A nanobody against the Corynebacterium UPF0102 protein DIP1513

We begin with a nanobody that sits with all three CDRs against its target, the UPF0102 protein DIP1513 from Corynebacterium. Every structure and outcome here is a computed prediction, untested by experiment.

Here is the target: MTATHNHYLAVLGEDFVAQQYANEGYDITARNVSFSVGEIDIIATSPQGEVVFIEVKTRSSSLMDAAEAVTPTKMRKIHRAASKWLQGKPFADIRFDVVAVHVDEYGELDMTRYQGVEHGAC

And here is the starting nanobody: EVQLLESGGGEVQPGGSLRLSCAASGFRFYVFSMSWYRQAPGKQREWVSTIDIGGSTEYAESVKGRFTISRDNAKNTLYLQMSSLRAEDTAVYYCARAGPGLDGRHPEEIDVWGQGTLVTVKP

Computed backbone of the complex, before any changes:
Amino acid sequence: MTATHNHYLAVLGEDFVAQQYANEGYDITARNVSFSVGEIDIIATSPQGEVVFIEVKTRSSSLMDAAEAVTPTKMRKIHRAASKWLQGKPFADIRFDVVAVHVDEYGELDMTRYQGVEHGAC
Amino acid sequence: EVQLLESGGGEVQPGGSLRLSCAASGFRFYVFSMSWYRQAPGKQREWVSTIDIGGSTEYAESVKGRFTISRDNAKNTLYLQMSSLRAEDTAVYYCARAGPGLDGRHPEEIDVWGQGTLVTVKP
């Protein structure tokens, strides 16, 4: 058996979240950005110009425990990857979001968004 | 109301071809990996082929090069094109939906089964 199946669920959730942010007027700036120090699932720019770093957790469970699993270590890696991505870019306010996605038995997706408290960089 | 309905089975001569269809309803077809399984009389149900949401396909070794799985998400339909059929391909063929996030290569991963369609390859 391969690990491809776990990636499939993650891809499904990330596509869903990217579409929801786009429908709200965000520009989807980058996806699946990887550095040696960490990774970012989605980078979006809000209609107000804020750069948003988004972590997506996808489960098929009715319990929303995926959002609870963003550990301090994971958050540090996300912050490090954000810092790397921002190198050399113009100043922008920043935000970190965690989004829990649930896929039910009918294939319907819903999400719970936990918008971070990170505003601005400088 | 989640349903899978197979059609296209029948009798063929060795070397012949058949195309199986599976009409899906009651769920968002495009978010699920879909599989074909088959069961010959007196044998265990066995995996034949899988197609994921991105269109990536896998086949059991016994059918590689002879069977082609495909899907039409606009029509909520799964297909199996079978060619170069042999007597050992005689079985009831089942359309199968894997649970969310599962690839459907193992029977325990399947959460919805069709009723099956019989394929008979004459000796």
């Amino acid at each position: 058996m391969t690990a491809t199946h776990n990636h499939y669920l993650a891809v499904l959730g990330e596509d869903f979240v990217a579409q929801q942010y786009a429908n709200e007027g965000y520009d989807i700036t980058a996806r699946n950005v990887s550095f040696s120090v960490g990774e970012i699932d989605i980078i979006a720019t809000s209609p107000q110009g804020e750069v948003v770093f988004i972590e997506v957790k996808t489960r098929s469970s009715s319990l929303m425990d995926a959002a609870e699993a963003v550990t301090p270590t994971k958050m540090r890696k996300i912050h490090r990857a954000a810092s790397k991505w921002l190198q050399g870019k113009p100043f922008a306010d920043i935000r970190f979001d965690v989004v829990a996605v649930h896929v039910d038995e009918y294939g319907e997706l819903d999400m719970t968004r936990y918008q971070g408290v990170e505003h601005g960089a400088c | 109301e989640v349903q899978l309905l197979e059609s296209g089975g029948g009798e063929v001569q060795p070397g012949g071809s058949l195309r199986l269809s599976c009409a899906a309803s009651g769920f968002r077809f495009y978010v699920f990996s879909m599989s074909w399984y088959r069961q010959a009389p007196g044998k265990q149900r066995e995996w034949v082929s899988t197609i994921d949401i991105g269109g990536s396909t896998e086949y059991a070794e016994s059918v590689k090069g002879r069977f082609t799985i495909s899907r039409d998400n606009a029509k909520n339909t799964l297909y199996l094109q079978m060619s170069s059929l042999r007597a050992e391909d005689t079985a009831v063929y089942y359309c199968a939906r894997a649970g969310p996030g599962l690839d459907g290569r193992h029977p325990e991963e399947i959460d919805v089964w069709g009723q099956g369609t019989l394929v008979t390859v004459k000796p």

Numbering runs sequentially along each chain, and residues are the nanobody's unless I assign them to the target. V2, F27, R28, V31 and F32 gather around the target's Y106 and G107, and R97 hydrogen-bonds to the backbone of target E105. In CDR2, I53 rests on the target's helical Y8. In CDR3, P100 lies against target S60 and V103, while the backbones of G101 and L102 hydrogen-bond to target H5.

Each step mutates the running best and is compared with it. Mutations carry forward only when I say so.

Step 1. G54L, in CDR2, is expected to reduce affinity. The glycine has no steady contact with the target, and the variant cannot be placed reliably, so contacts do not explain the loss.

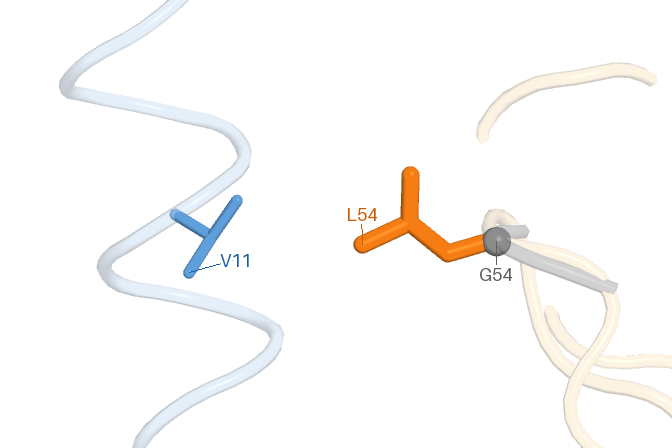
G54L overlaid on the earlier pose near target V11, with the old side chain gray, the new one orange and target residues blue. Throughout, dashed lines are the polar contacts of just the one model drawn; only those that persist from model to model count as bonds in the text.

Step 2. G101F, in CDR3, gives a poorer predicted binder. The glycine's backbone hydrogen-bonds to target H5, whereas the variant's placement is uncertain. Perhaps this loop needs glycine's small size or backbone freedom.

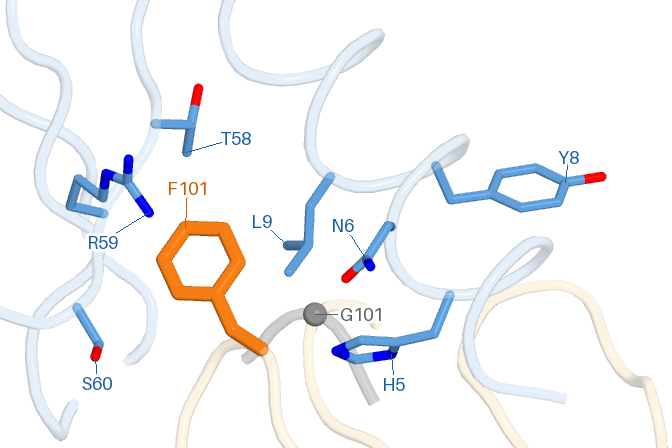
G101F with target H5, N6, Y8, L9 and S60.

Step 3. With L102N, predicted binding is reduced. L102 also hydrogen-bonds to target H5 through its backbone, which asparagine could do in principle. No dependable pose emerges, so the cause stays open.

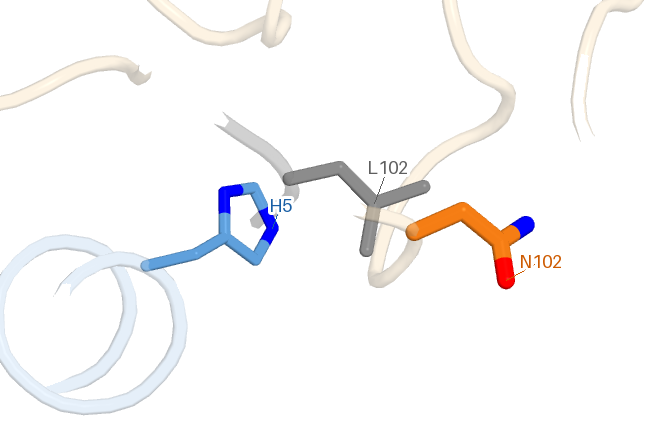
L102N beside target H5.

Step 4. P100L is a predicted loss. Proline sits against the target's strand residues S60 and V103, and we cannot tell where leucine would lie. Proline's ring restricts the backbone, so it may help shape CDR3.

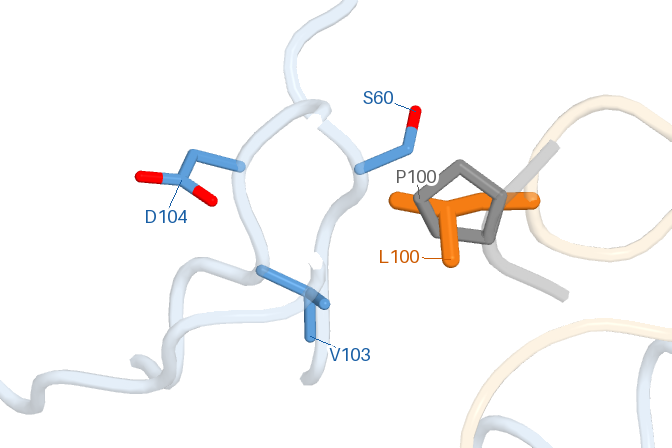
P100L with target S60, V103 and D104.

Step 5. R97K, in CDR3, leaves predicted binding essentially unchanged and is not kept. Lysine preserves the hydrogen bond to the backbone of target E105, a residue that F32 and P100 now touch too. Either positive side chain seems to serve here.

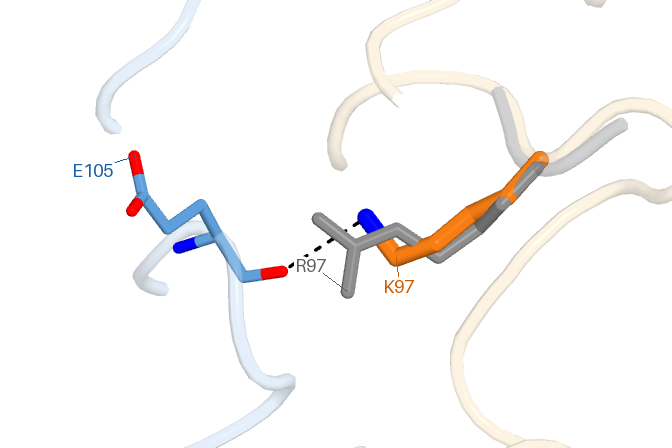
R97K beside target E105.

Step 6. R28N, in CDR1, is expected to enhance affinity. Arginine's salt bridge and packing with target E108 disappear, while the backbone-to-backbone hydrogen bond with target Y106 remains. Asparagine still lies against target G107 and adds a hydrogen bond to its backbone, suggesting that a short polar group suits this spot. We carry R28N forward.

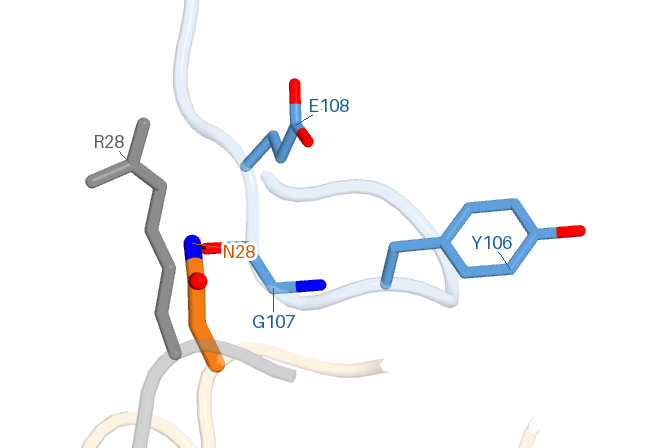
R28N with target Y106, G107 and E108.

Step 7. G54L, now alongside N28, yields a poorer predicted binder. The glycine only grazes target Y8, and the variant has no trustworthy placement from which to read a cause.

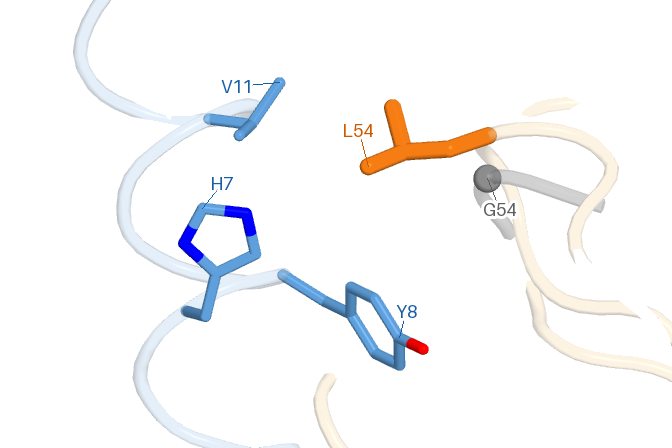
G54L with target H7, Y8 and V11.

Step 8. N28T, Y30R, I53P and D103S together bring a predicted gain, and the pose shifts. T28 retains the backbone pairing with target Y106 and the contact with target G107. It trades asparagine's hydrogen bond to that glycine for bonds to the target's Y106 backbone and E108. Y30 only brushes target L12, and R30 has no steady partner. P53 rests on target Y8 as isoleucine does. Where D103 leans on target H5, S103 merely skims target T4 and H5. No single mutation can take the credit, and all four enter the running best.

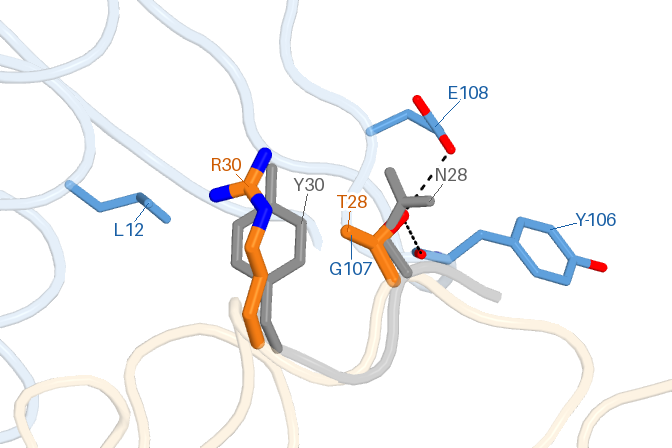
N28T and Y30R with target L12, Y106, G107 and E108.

Step 9. F27N, in CDR1, is a large predicted loss. Phenylalanine lies against target Y106, and with asparagine the complex becomes uncertain. A small amide is probably a poor substitute for a broad nonpolar face beside that tyrosine.

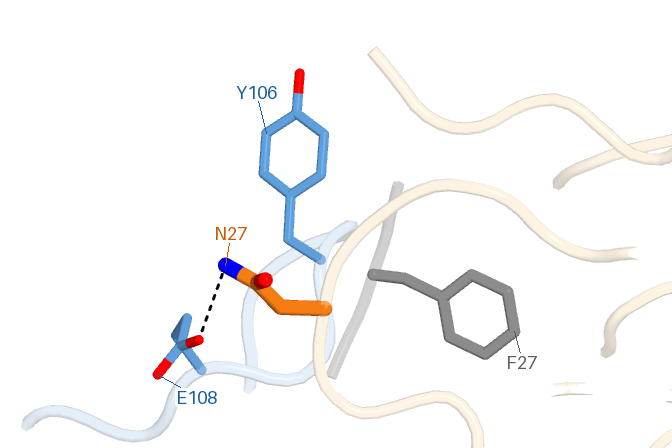
F27N with target Y106 and E108.

Step 10. With P53I, P100L, G101S and L102Q, predicted binding is sharply reduced. In the running best, P53 meets target Y8, P100 touches and hydrogen-bonds to target S60, G101 makes only glancing contacts, and L102 nestles against target S62 and L63. The variant cannot be placed reliably. Disturbing CDR3 is a plausible cause, but we cannot apportion blame.

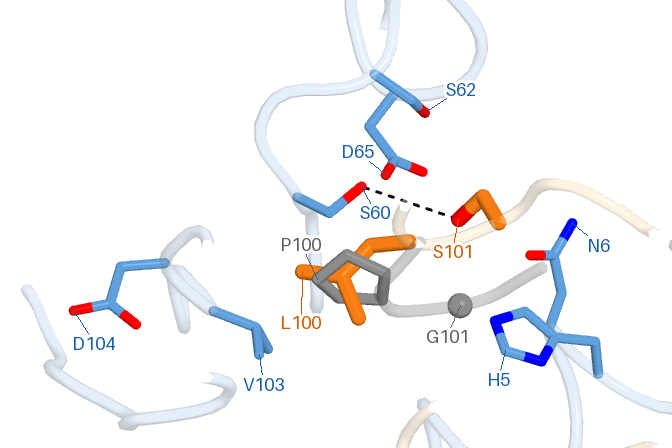
P100L and G101S with target H5, N6, S60, S62 and V103.

Step 11. F32S, in CDR1, is expected to reduce affinity greatly. The ring covers target Y106 and G107, and the serine variant finds no convincing pose. As at position 27, lost aromatic packing is the likely reason.

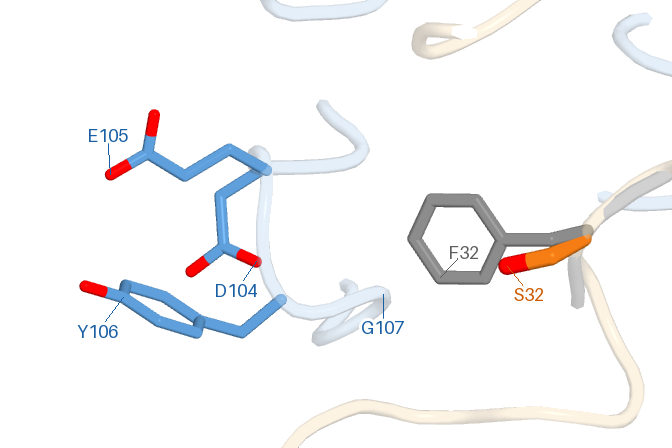
F32S overlaid on the earlier pose, with target D104 through G107.

Step 12. R30F, V31Q, R97K and R105V make a much poorer predicted binder, with no clear placement. Beforehand, R30 and R105 lack steady contacts, V31 fits against target L12 and G107, and R97 bonds to the backbone of target E105. R97K alone is neutral in the starting design, so polar glutamine at valine's nonpolar contact is one suspect, though nothing isolates it.

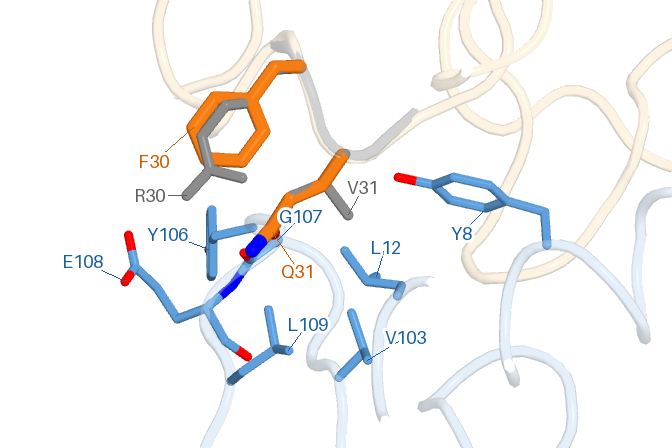
V31Q and R30F overlaid on the earlier pose, with target Y8, L12, Y106 and G107.

Step 13. T28R, V31L, P53I and E108S produce a large predicted loss. They alter T28's hydrogen-bonding side chain, V31's contact with target L12 and G107, and P53's with target Y8. The nanobody's own E108 has no steady partner. The new arrangement is uncertain, and the four effects cannot be separated.

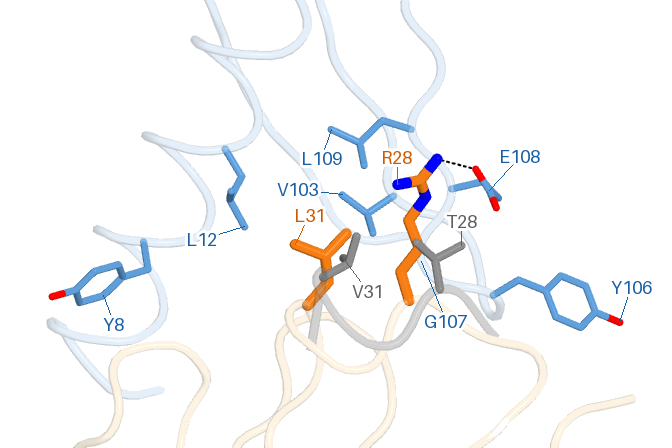
T28R and V31L with target L12, Y106, G107 and E108.

Step 14. After S103H, in CDR3, predicted binding is about the same. Serine skims target T4 and H5, while histidine settles against that threonine and forms a backbone-to-backbone hydrogen bond with it. P100 also reaches target V103. The added contacts bring no evident benefit, so S103 stays.

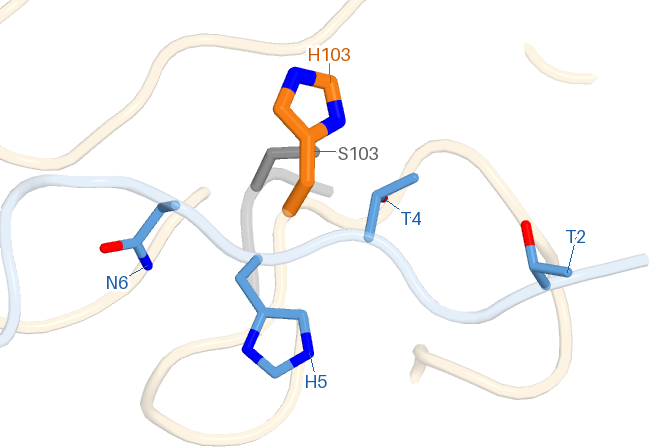
S103H with target T2, T4, H5 and N6.

Step 15. G26V, F32R, G99T and R105I are expected to reduce affinity substantially. G26 and G99 lightly touch target Y106 and S62 respectively, R105 has no steady contact, and F32 covers target Y106 and G107. The variant's pose is unresolved. Losing that ring may matter, as F32S suggests, but so may replacing the flexible glycines.

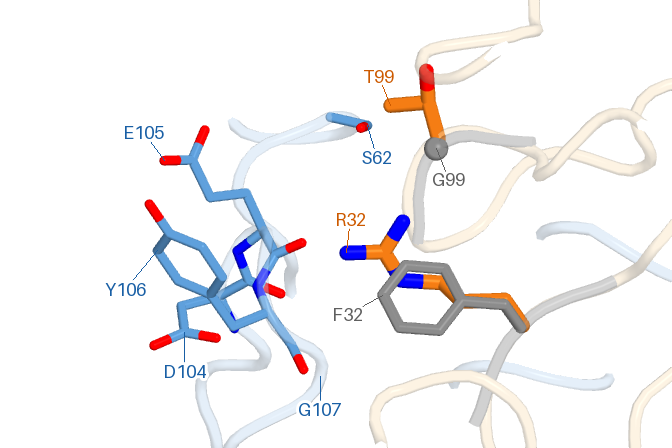
F32R and G99T overlaid on the earlier pose, with target S62, Y106 and G107.

Step 16. G101L is a predicted loss. Glycine only brushes target H5, N6, L9 and L63. Leucine pairs its backbone with that of target N6 and presses against target L9, T58, R59 and S60. V31, P53 and P100 also gain contacts, with target L9, N6 and V103 respectively. These richer contacts do not explain the result; strain in the loop is one possibility.

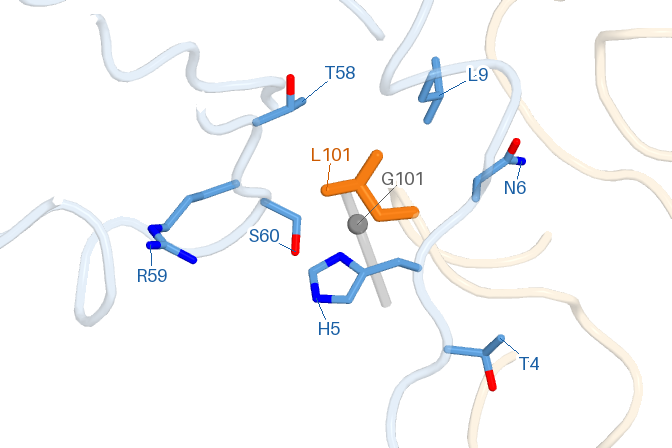
G101L with target N6, L9, T58, R59 and S60.

Step 17. G101H gives a far poorer predicted binder. Glycine's light contacts give way to a complex that cannot be modelled with confidence. Together with phenylalanine and leucine, this suggests that position 101 tolerates bulk badly.

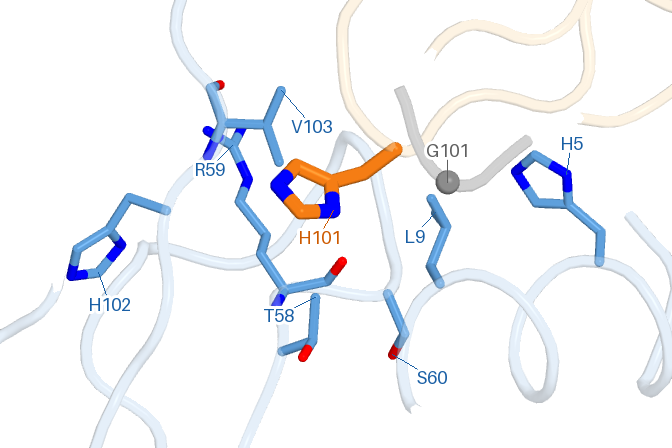
G101H with target H5, L9, T58, R59 and S60.

Step 18. G54L, on the running best from step 8, brings a large predicted gain and is kept. Where glycine grazes target Y8, leucine lies against both Y8 and V11 on the target's helix, a good match for a nonpolar side chain. S33 now touches target Y8, P53 reaches target L12, and G101's backbone hydrogen-bonds to target Y8. The same mutation is a predicted loss in steps 1 and 7, so the step 8 mutations, perhaps by shifting the pose, appear to let leucine fit.

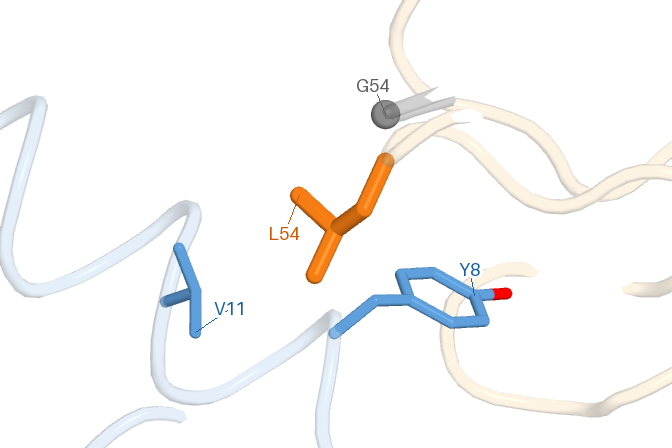
G54L with target Y8 and V11.

That gives us the overall best, a far better predicted binder than the start, although its modelled interface is only moderately confident. Relative to the start, it carries R28T, Y30R, I53P, G54L and D103S.

Here is its sequence: EVQLLESGGGEVQPGGSLRLSCAASGFTFRVFSMSWYRQAPGKQREWVSTIDPLGSTEYAESVKGRFTISRDNAKNTLYLQMSSLRAEDTAVYYCARAGPGLSGRHPEEIDVWGQGTLVTVKP

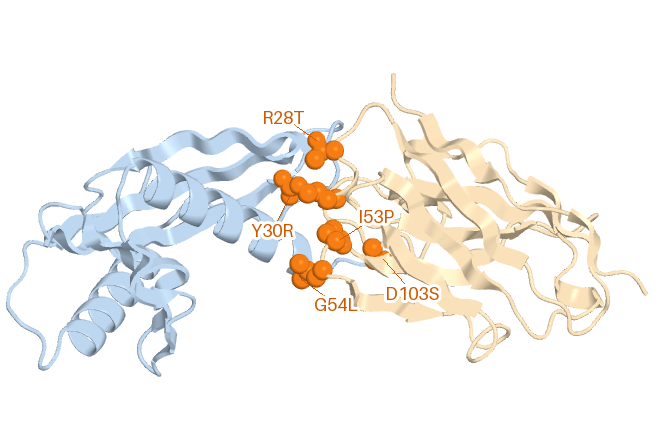
The whole final complex, with the target pale blue, the nanobody pale orange and side chains that differ from the start as orange spheres.

So what does this target want? Around the target's E105 to E108, the predictions favor aromatic rings at 27 and 32, supported by nonpolar V2 and V31. They also favor a short hydrogen-bonding side chain at 28, and they retain a positive donor at 97.

Along the helix bearing target Y8, V11 and L12, they favor nonpolar packing from P53 and L54, with S33 and D52 also meeting the tyrosine. That leucine helps only in the design that already has T28, R30, P53 and S103.

In CDR3, they favor keeping rigid P100, small G101 and nonpolar L102, which together offer backbone hydrogen bonds to target S60 and Y8 and packing around target S60, S62, L63 and V103. They argue against small polar replacements for F27 or F32, leucine at 100, an amide at 102, and bulk at 101, even when that bulk adds contacts.